Side-chain swaps in a minibinder for a biofilm growth-associated repressor

The target is the biofilm growth-associated repressor from Rhodobacterales.

Target sequence: MRDETISIAQRTAPLAEDTAQYLKTLGHAGRLMIMCHLANGEKSVGDLEELLGIRQSAVSQQLGRLRAEGMVRTRRSGKAIYYSLSDNRAIDAINCVLQHDA

Starting binder sequence: SPLFEGLSEEEQNALGIILIAQAIGYMKAKKLKKKGASEKTMKKVIKKLYKFFAKKYPDIKKYTSEKEFVKIVMKVLQ

Predicted starting complex, target first:
Amino acid sequence: MRDETISIAQRTAPLAEDTAQYLKTLGHAGRLMIMCHLANGEKSVGDLEELLGIRQSAVSQQLGRLRAEGMVRTRRSGKAIYYSLSDNRAIDAINCVLQHDA
Amino acid sequence: SPLFEGLSEEEQNALGIILIAQAIGYMKAKKLKKKGASEKTMKKVIKKLYKFFAKKYPDIKKYTSEKEFVKIVMKVLQ
């Protein structure tokens, strides 16, 4: 049985660079939009190009940043690569923000 | 990410929600900073996000206060 509750400050203080990188990676409008679309199910790069109205290279660059932070994962199916959220606990938080547009 | 390693499932869930809320606060405050807004104005936006998420996910209050939440975001903005 655990006797103490870890605070966010206790967790992030020794991981300051990791914390900054996480916040800066996800705290980006384009990357948040990608995460919003992936909250509705896996998408190919082509799907995201169409949904976002930007070129494949720009989508791929943003996905690379998200993948490096472990926020998305990939699944190959033939020639296509499908992206999905690797962190299910983020789905509700993202959807909640989108619904409130606060 | 090393942020989640060694934590219980409950802790990982709460931390994930907190970090996403903070990332959104970072994005909004950074936009305000580019427009020349004061730290007071930036903190106000981040405080509103904490209150919103704490109402929706009350369990995050076990893991962070409003003061801690805001402080971490403001440090990353610097």
């Amino acid at each position: 049985m655990r006797d103490e509750t870890i605070s966010i400050a206790q967790r992030t203080a020794p991981l300051a660079e990791d914390t900054a990188q996480y916040l800066k990676t996800l705290g980006h409008a384009g990357r948040l939009m990608i995460m919003c679309h992936l909250a509705n199910g896996e998408k190919s790069v082509g799907d995201l190009e169409e949904l976002l109205g930007i070129r494949q290279s720009a989508v791929s660059q943003q996905l690379g940043r998200l993948r490096a932070e472990g926020m998305v994962r990939t699944r190959r199916s033939g020639k296509a690569i499908y992206y999905s959220l690797s962190d299910n606990r983020a789905i509700d938080a993202i959807n909640c923000v989108l619904q409130h547009d606060a | 990410s090393p942020l989640f390693e060694g934590l219980s499932e409950e802790e990982q869930n709460a931390l994930g929600i907190i970090l996403i809320a903070q990332a959104i606060g970072y994005m909004k405050a950074k936009k305000l900073k580019k427009k020349g807004a004061s730290e007071k104005t930036m903190k106000k936006v981040i405080k509103k996000l904490y209150k919103f998420f704490a109402k929706k996910y009350p369990d995050i209050k076990k893991y962070t206060s409003e003061k801690e939440f805001v402080k971490i975001v403001m440090k990353v903005l610097q």

Nothing here has been measured: every structure and every effect on binding is a computed prediction.

The first round makes the swap Leu3→Glu in the binder's N-terminal loop. Leu3 rests against the target's Leu15, Asp18 and Tyr22, and its backbone hydrogen-bonds to Arg11. Where this swap is made, predicted affinity falls steeply, and the variant has no reliable bound structure. Glutamate would bring a negative charge onto a largely greasy patch and close to the target's Asp18, which probably explains the loss. The starting design remains the parent, the best design so far and the one on which the next swap is made.

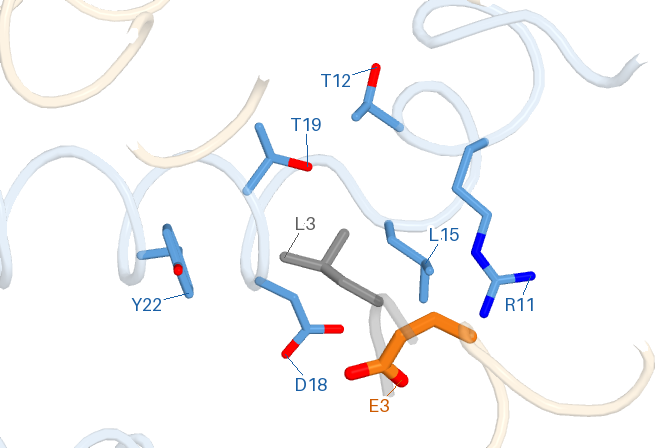
Leu3→Glu laid onto the parent's pose near the target's Arg11, Leu15, Asp18 and Tyr22, with the old side chain in gray, the new one in orange and target residues in blue. Here and below, any dashes link polar atoms that lie close in one sampled model; the description keeps to bonds found in a majority of the models.

Next comes Leu19→Tyr, in the binder's first helix, where the leucine touches the target's Ile8 and Tyr22. The predicted outcome is a large loss of binding. The model cannot place this variant with any certainty, so there are no new contacts to read. A rigid ring with a polar tip may simply not fit the space that leucine occupies. Leu19 stays.

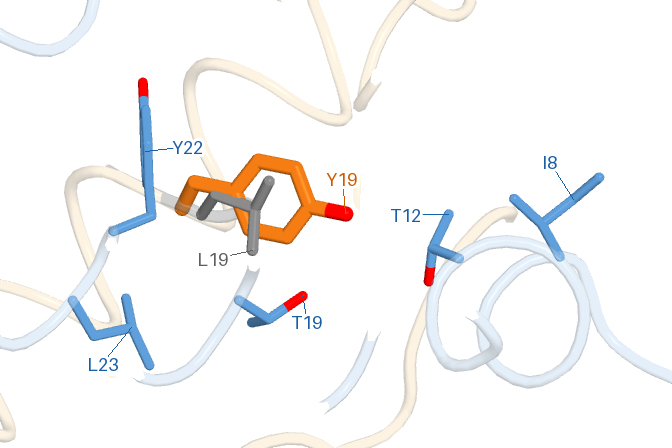
Leu19→Tyr, with the target's Ile8, Tyr22 and Leu23.

Gly16→His adds a side chain at a first-helix position that has no consistent contact with the target. Here's what the swap does in the prediction: it raises affinity. His16 lies against the target's Asp87 and hydrogen-bonds to it, so the gain plausibly comes from reaching a polar loop residue that glycine left unused. Other contacts shift as well. The binder's Gln12 now meets the target's Arg89 while Phe4 leaves it, Leu49 reaches the target's His100, and Phe53 trades the target's Ala93 and Val97 for Cys96. This variant becomes the parent.

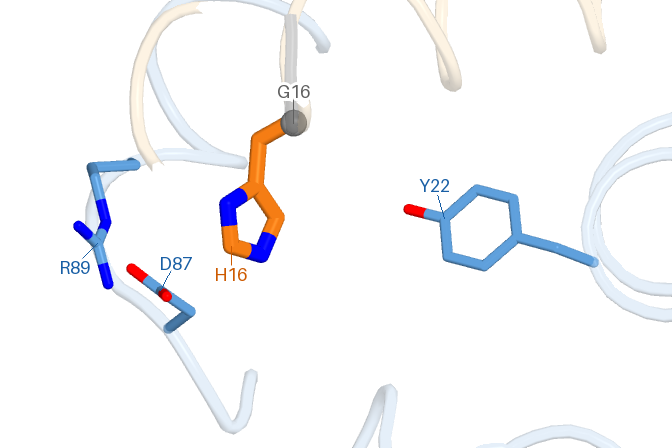
Gly16→His, with the target's Tyr22, Asp87 and Arg89.

Back in the N-terminal loop, the swap is Pro2→Leu. The binder's proline sits against the target's Asp18 and forms a backbone hydrogen bond with Arg11. The variant is likely to bind about as well as the parent. Leucine keeps that bond and leans on the target's Leu15 instead, while a distant hydrogen bond from the binder's Lys56 to the target's Gln99 disappears. One surface contact seems to be as good as the other, and the parent keeps its proline.

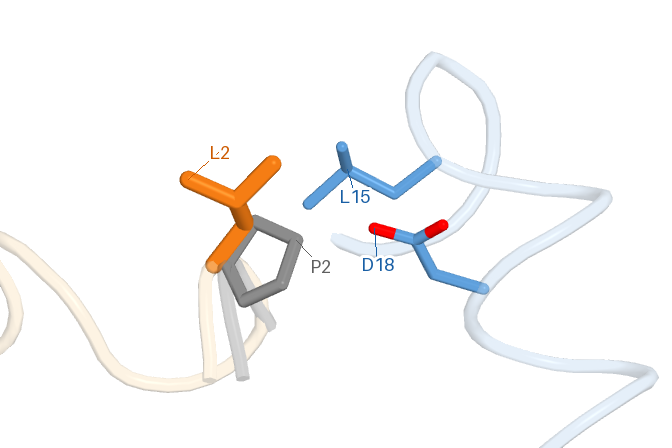
Pro2→Leu, with the target's Leu15 and Asp18.

Ala23→Asn changes a small residue in the binder's first helix that touches the target's Leu26. Against the parent, the variant loses heavily on predicted affinity, and no trustworthy complex emerges. Asparagine is larger than alanine, is less suited to a helix, and has an amide that needs hydrogen-bonding partners, which a leucine side chain cannot supply. Any of these could contribute. Ala23 is retained.

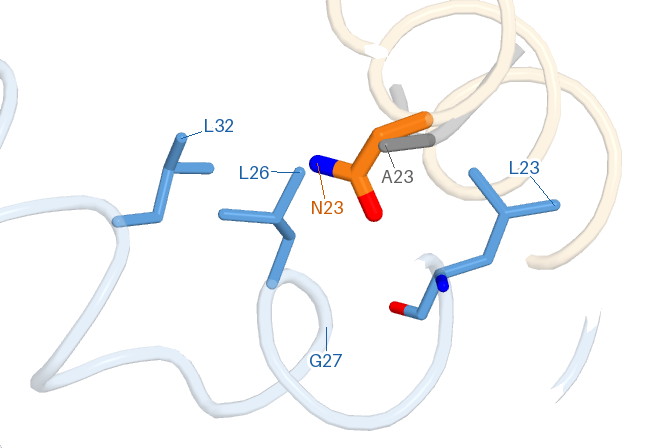
Ala23→Asn, with the target's Leu23, Leu26, Gly27 and Leu32.

About a turn further along the helix, Tyr26→Met replaces a binder ring that lies against the target's Lys24. From what the model says, the swap likely diminishes binding a great deal, and it leaves the binder's placement uncertain. An aromatic ring offers a broad, stiff face to a lysine's long carbon chain, and slender, flexible methionine may be a poor substitute. The tyrosine stays.

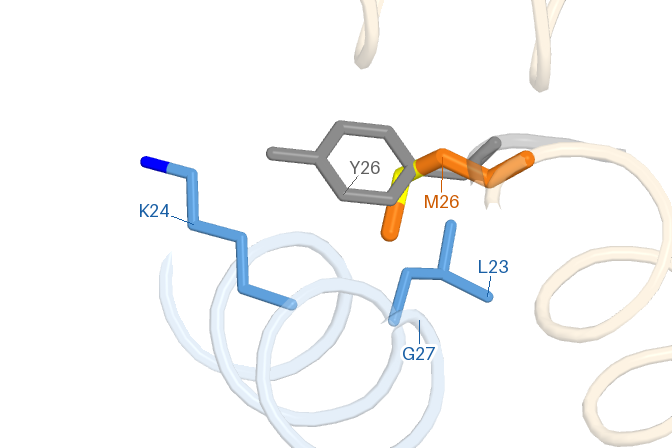
Tyr26→Met, with the target's Leu23, Lys24 and Gly27.

In the binder's third helix, Lys62→Ser shortens a residue that only grazes the target's Thr5. Where this swap is made, predicted affinity is preserved. Serine brushes Thr5 just as lightly, and the binder's Phe53 regains contact with the target's Ala93. Neither the length nor the charge of the lysine appears to matter much at this edge of the interface. With nothing gained, the parent is unchanged.

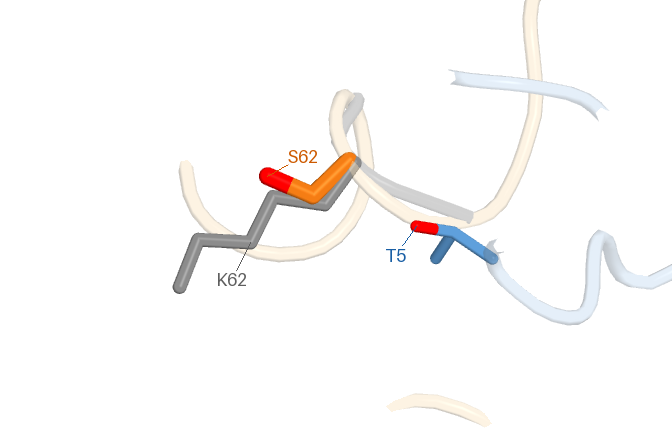
Lys62→Ser, with the target's Thr5.

Phe4→Trp enlarges a ring in the binder's N-terminal loop that, in the current parent, rests on the target's Tyr22. The computed outcome is a severe loss of binding. Tryptophan no longer lies against Tyr22 and makes only a glancing contact with the target's Arg11. The binder's Leu3 also loses the target's Thr19, and Leu49 loses His100, although Tyr26 picks up the target's Gly27. The likely reading is that the double ring cannot sit where phenylalanine does and unsettles the loop. Phe4 is kept.

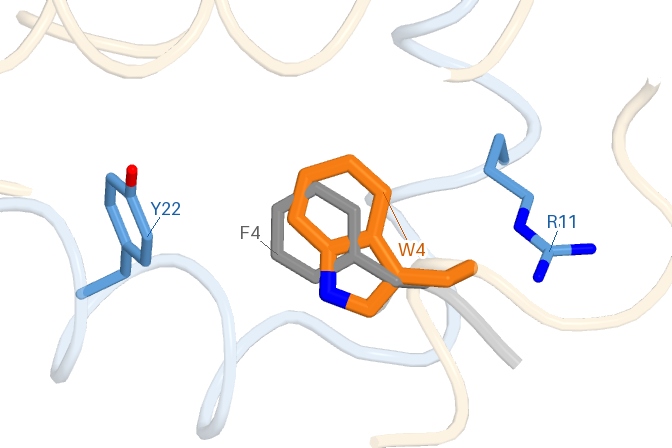
Phe4→Trp, with the target's Arg11 and Tyr22.

The next round tries Leu3→Phe. In this parent the binder's Leu3 touches the target's Leu15, Asp18, Thr19 and Tyr22, with its backbone bonded to Arg11. Here's what the swap is expected to do: it lowers affinity. Phenylalanine keeps all those contacts and adds the target's Thr12, and the binder's Pro2 and Phe53 gain contacts too. However, the binder's Phe4 comes off the target's Tyr22, and Gln12 loses its packing and hydrogen bond with the target's Arg89. The larger ring may win its extra surface at its neighbors' expense, so it pays to look beyond the swapped residue. The swap is dropped.

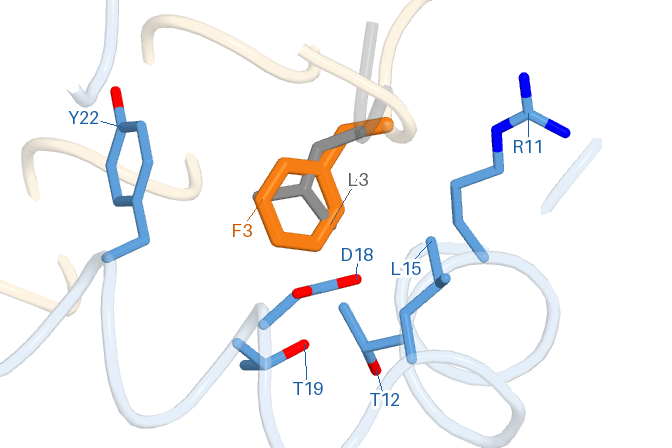
Leu3→Phe, with the target's Arg11, Thr12, Leu15, Asp18, Thr19 and Tyr22.

Leu19→Ala trims the binder's leucine, which in this parent lies against the target's Tyr22, down to a methyl group. The variant is likely to bind far less avidly than the parent, and it settles into no dependable bound arrangement. Alanine probably leaves a gap beside the target's ring. Taken with the tyrosine result, this suggests a site that accepts neither much more bulk nor much less. Leucine stays.

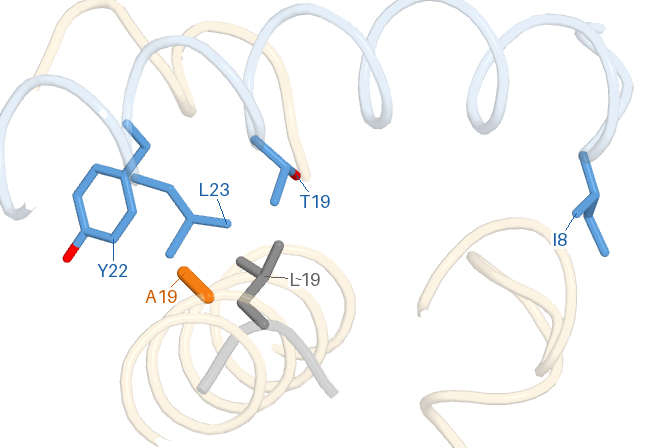
Leu19→Ala, with the target's Ile8, Thr19, Tyr22 and Leu23.

Leu3→Ile exchanges the binder's leucine for its isomer on the patch formed by the target's Leu15, Asp18, Thr19 and Tyr22. Against the parent, the variant ties on predicted affinity. Isoleucine holds the backbone bond to Arg11 and the contacts with Asp18 and Tyr22, though not those with Leu15 and Thr19. Set beside glutamate and phenylalanine, it suggests that this position needs a medium-sized aliphatic group, with some freedom in shape. The parent keeps Leu3.

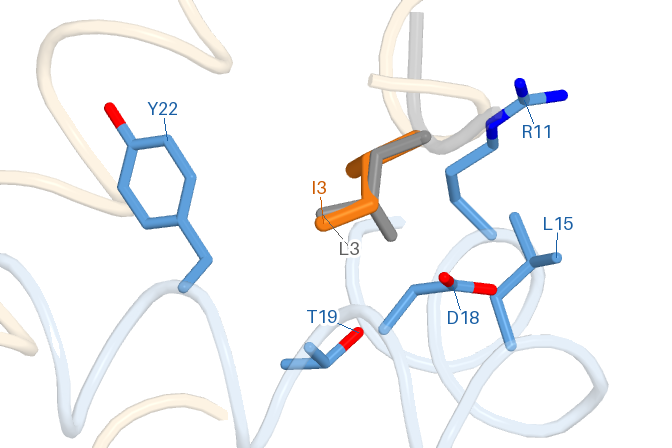
Leu3→Ile, with the target's Arg11, Leu15, Asp18, Thr19 and Tyr22.

Early in the binder's first helix, Glu11→Ala removes an acidic side chain that just skims the target's Glu4 and Ile6. From what the model says, the swap likely has no real effect on binding. Alanine makes no lasting contact with the target, and the glutamate's faint ones were apparently worth little in this parent. The swap is not carried forward.

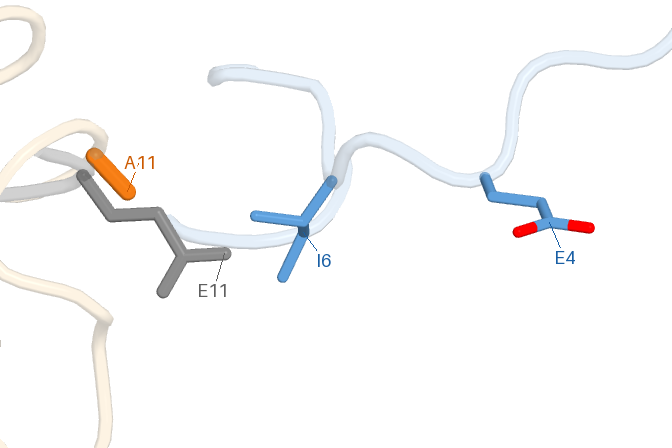
Glu11→Ala, with the target's Glu4 and Ile6.

Leu19→Lys puts a long, positively charged binder side chain where leucine meets the target's Tyr22. Where this swap is made, predicted affinity drops sharply, and the model finds no convincing way to dock the binder. Lysine can pair well with an aromatic ring, but here it would probably have to bury its charge while filling leucine's space poorly. The parent stands.

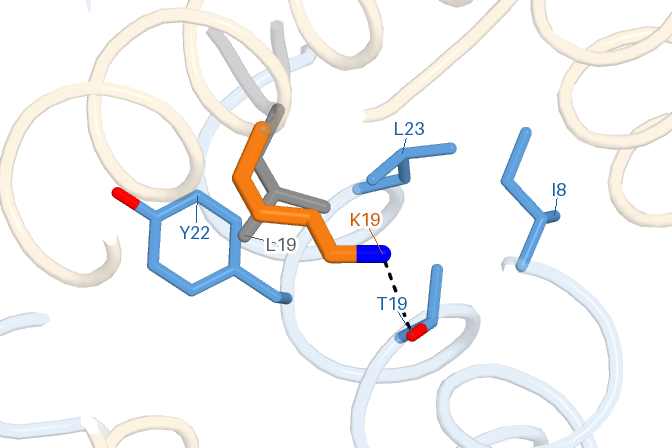
Leu19→Lys, with the target's Ile8, Thr19, Tyr22 and Leu23.

Next door in the binder, Ile18→Glu changes a residue that presses against the target's Ile8. The predicted outcome is a major loss of binding. Glutamate still touches Ile8, as now does the binder's Tyr63, and Glu11 gains the target's Ile6. But the binder's Ile72 lets go of Ile8, and Leu3 and Phe4 lose the target's Thr19 and Tyr22, respectively. The target's Ile8 is cradled by nonpolar binder residues, and a carboxylate among them is presumably costly even though the contact survives. Ile18 stays.

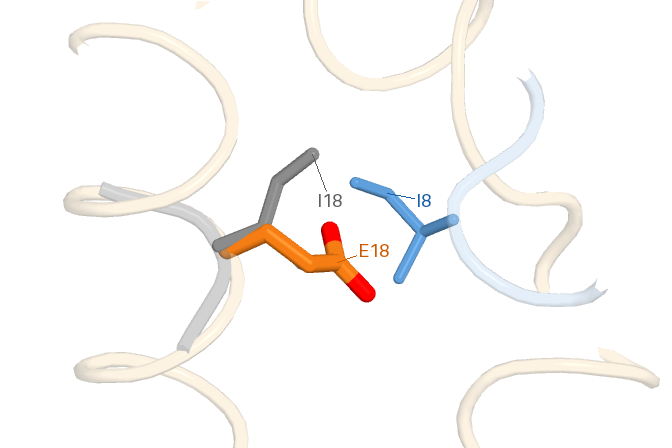
Ile18→Glu, with the target's Ile8.

Ser1→Pro alters the binder's very first residue, which has no regular contact with the target. Here's what the swap does to computed affinity: it leaves it essentially unchanged. Proline finds no steady partner either, as one might expect at a free chain end. The parent keeps its serine.

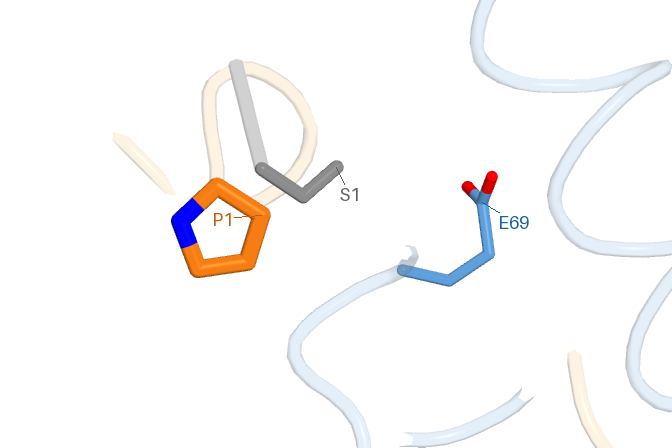
Ser1→Pro, with the target's Glu69.

Glu5→Val changes a binder loop residue whose link to the target is a backbone hydrogen bond with Arg11. The variant is likely to bind about as avidly as the parent. Valine makes the same bond, while elsewhere a salt bridge between the binder's Lys28 and the target's Asp101 is lost without evident cost. A contact made through the main chain can often survive a very different side chain, which seems to be the case here. Glu5 remains.

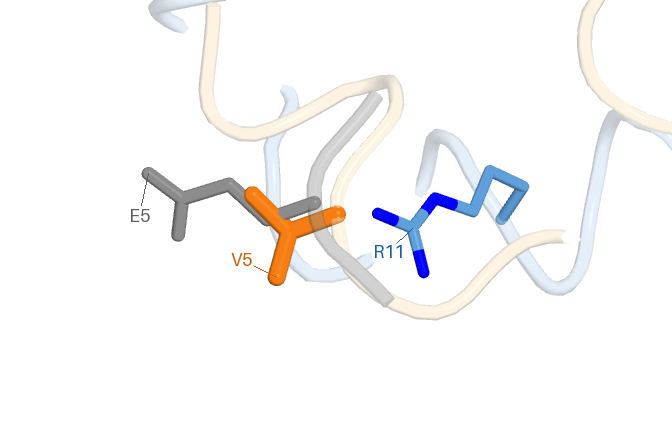
Glu5→Val, with the target's Arg11.

Leu19→Ile keeps the size and greasiness of the binder residue facing the target's Tyr22 and moves only its branch point. Against the parent, the variant loses by a wide margin on predicted affinity. Isoleucine still touches Tyr22 and also reaches the target's Ile8, while the binder's Gln12 loses its hydrogen bond to the target's Arg89. These contacts hardly account for so large a drop. Since tyrosine, alanine and lysine also fare badly, the best inference is that this helical site depends on leucine's particular shape, and the parent keeps it.

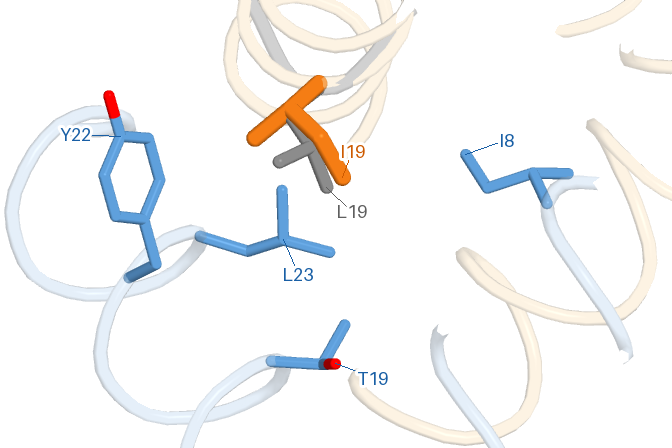
Leu19→Ile, with the target's Ile8, Thr19, Tyr22 and Leu23.

Ile20→Gly removes a first-helix side chain of the binder that lies against the target's Leu26, Ala90 and Ala93. From what the model says, the swap likely enhances binding greatly. Glycine makes only slight contact with the target's Leu26, Ala90 and Ile94, but its neighbors rearrange. The binder's Ile24 now rests on Ile94, His16 leans on the target's Arg89, and Asn13 hydrogen-bonds to that arginine. In exchange, Gln12 and Asn13 stop packing against Arg89, and His16 gives up its hydrogen bond to the target's Asp87, so that bond is evidently dispensable here. Glycine usually weakens a helix, but the isoleucine may have acted as a wedge whose removal lets the helix seat better. This variant becomes the parent.

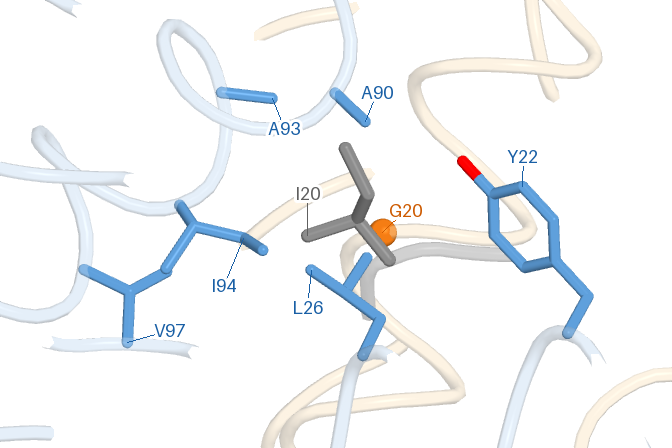
Ile20→Gly, with the target's Leu26, Ala90, Ala93 and Ile94.

In the binder's fourth helix, Val76→Glu replaces a residue nestled against the target's Ala20, Leu23 and Lys24. Where this swap is made, predicted affinity plunges, and no credible bound structure remains. The target's Lys24 might look like a salt-bridge partner, but the cost of pushing a longer, charged side chain against Ala20 and Leu23 probably outweighs any such pairing. Val76 stays.

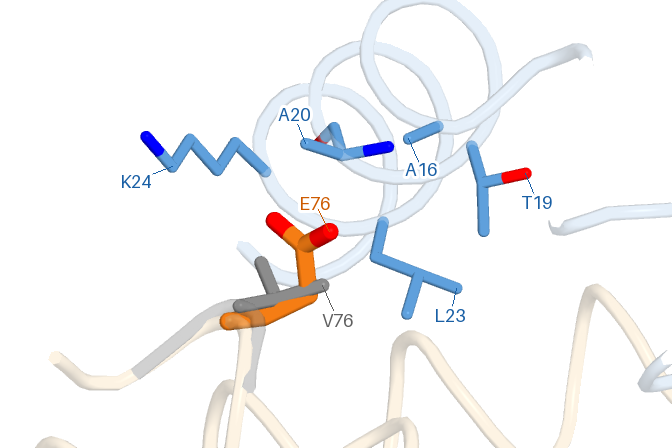
Val76→Glu laid onto the parent's pose, with the target's Ala20, Leu23 and Lys24.

The best design overall carries Gly16→His and Ile20→Gly. It is predicted to bind far better than the starting design, and its interface is modelled with confidence.

Final binder sequence: SPLFEGLSEEEQNALHIILGAQAIGYMKAKKLKKKGASEKTMKKVIKKLYKFFAKKYPDIKKYTSEKEFVKIVMKVLQ

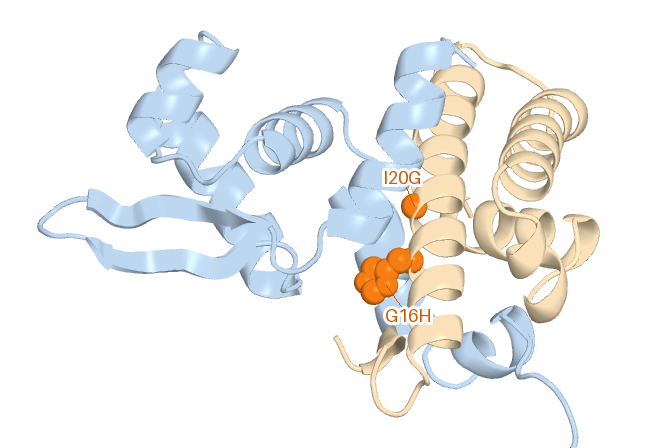
The whole final complex, with the target in pale blue, the binder in pale orange and the side chains that differ from the start as orange spheres.

The predictions favor a binder that meets this target's nonpolar surfaces with closely fitted side chains. The target's Tyr22 is covered by a medium aliphatic residue at binder position 3, phenylalanine at 4 and leucine specifically at 19. The target's Ile8 favors nonpolar company, supplied by the binder's Ile18 along with Leu15 and Ile72, though the latter pair is untested. Along the target's helix from Ala20 to Leu26, the favored binder residues are a small alanine at 23, an aromatic tyrosine at 26 and a compact, nonpolar valine at 76.

Facing the target's Asp87 to Ile94, the predictions favor histidine at binder position 16, against Asp87, Arg89 and Ala90, together with glycine at 20, which appears to leave room for its neighbors to engage. The binder's N-terminal loop holds the target's Arg11 through backbone hydrogen bonds, and positions 1, 2, 5, 11 and 62 each tolerate the swap tried there. The things to avoid, by these predictions, are charge at binder positions 3, 18, 19 and 76, larger rings at 3 and 4, a bigger polar residue at 23, loss of the ring at 26, isoleucine's bulk at 20, and even a conservative change at 19.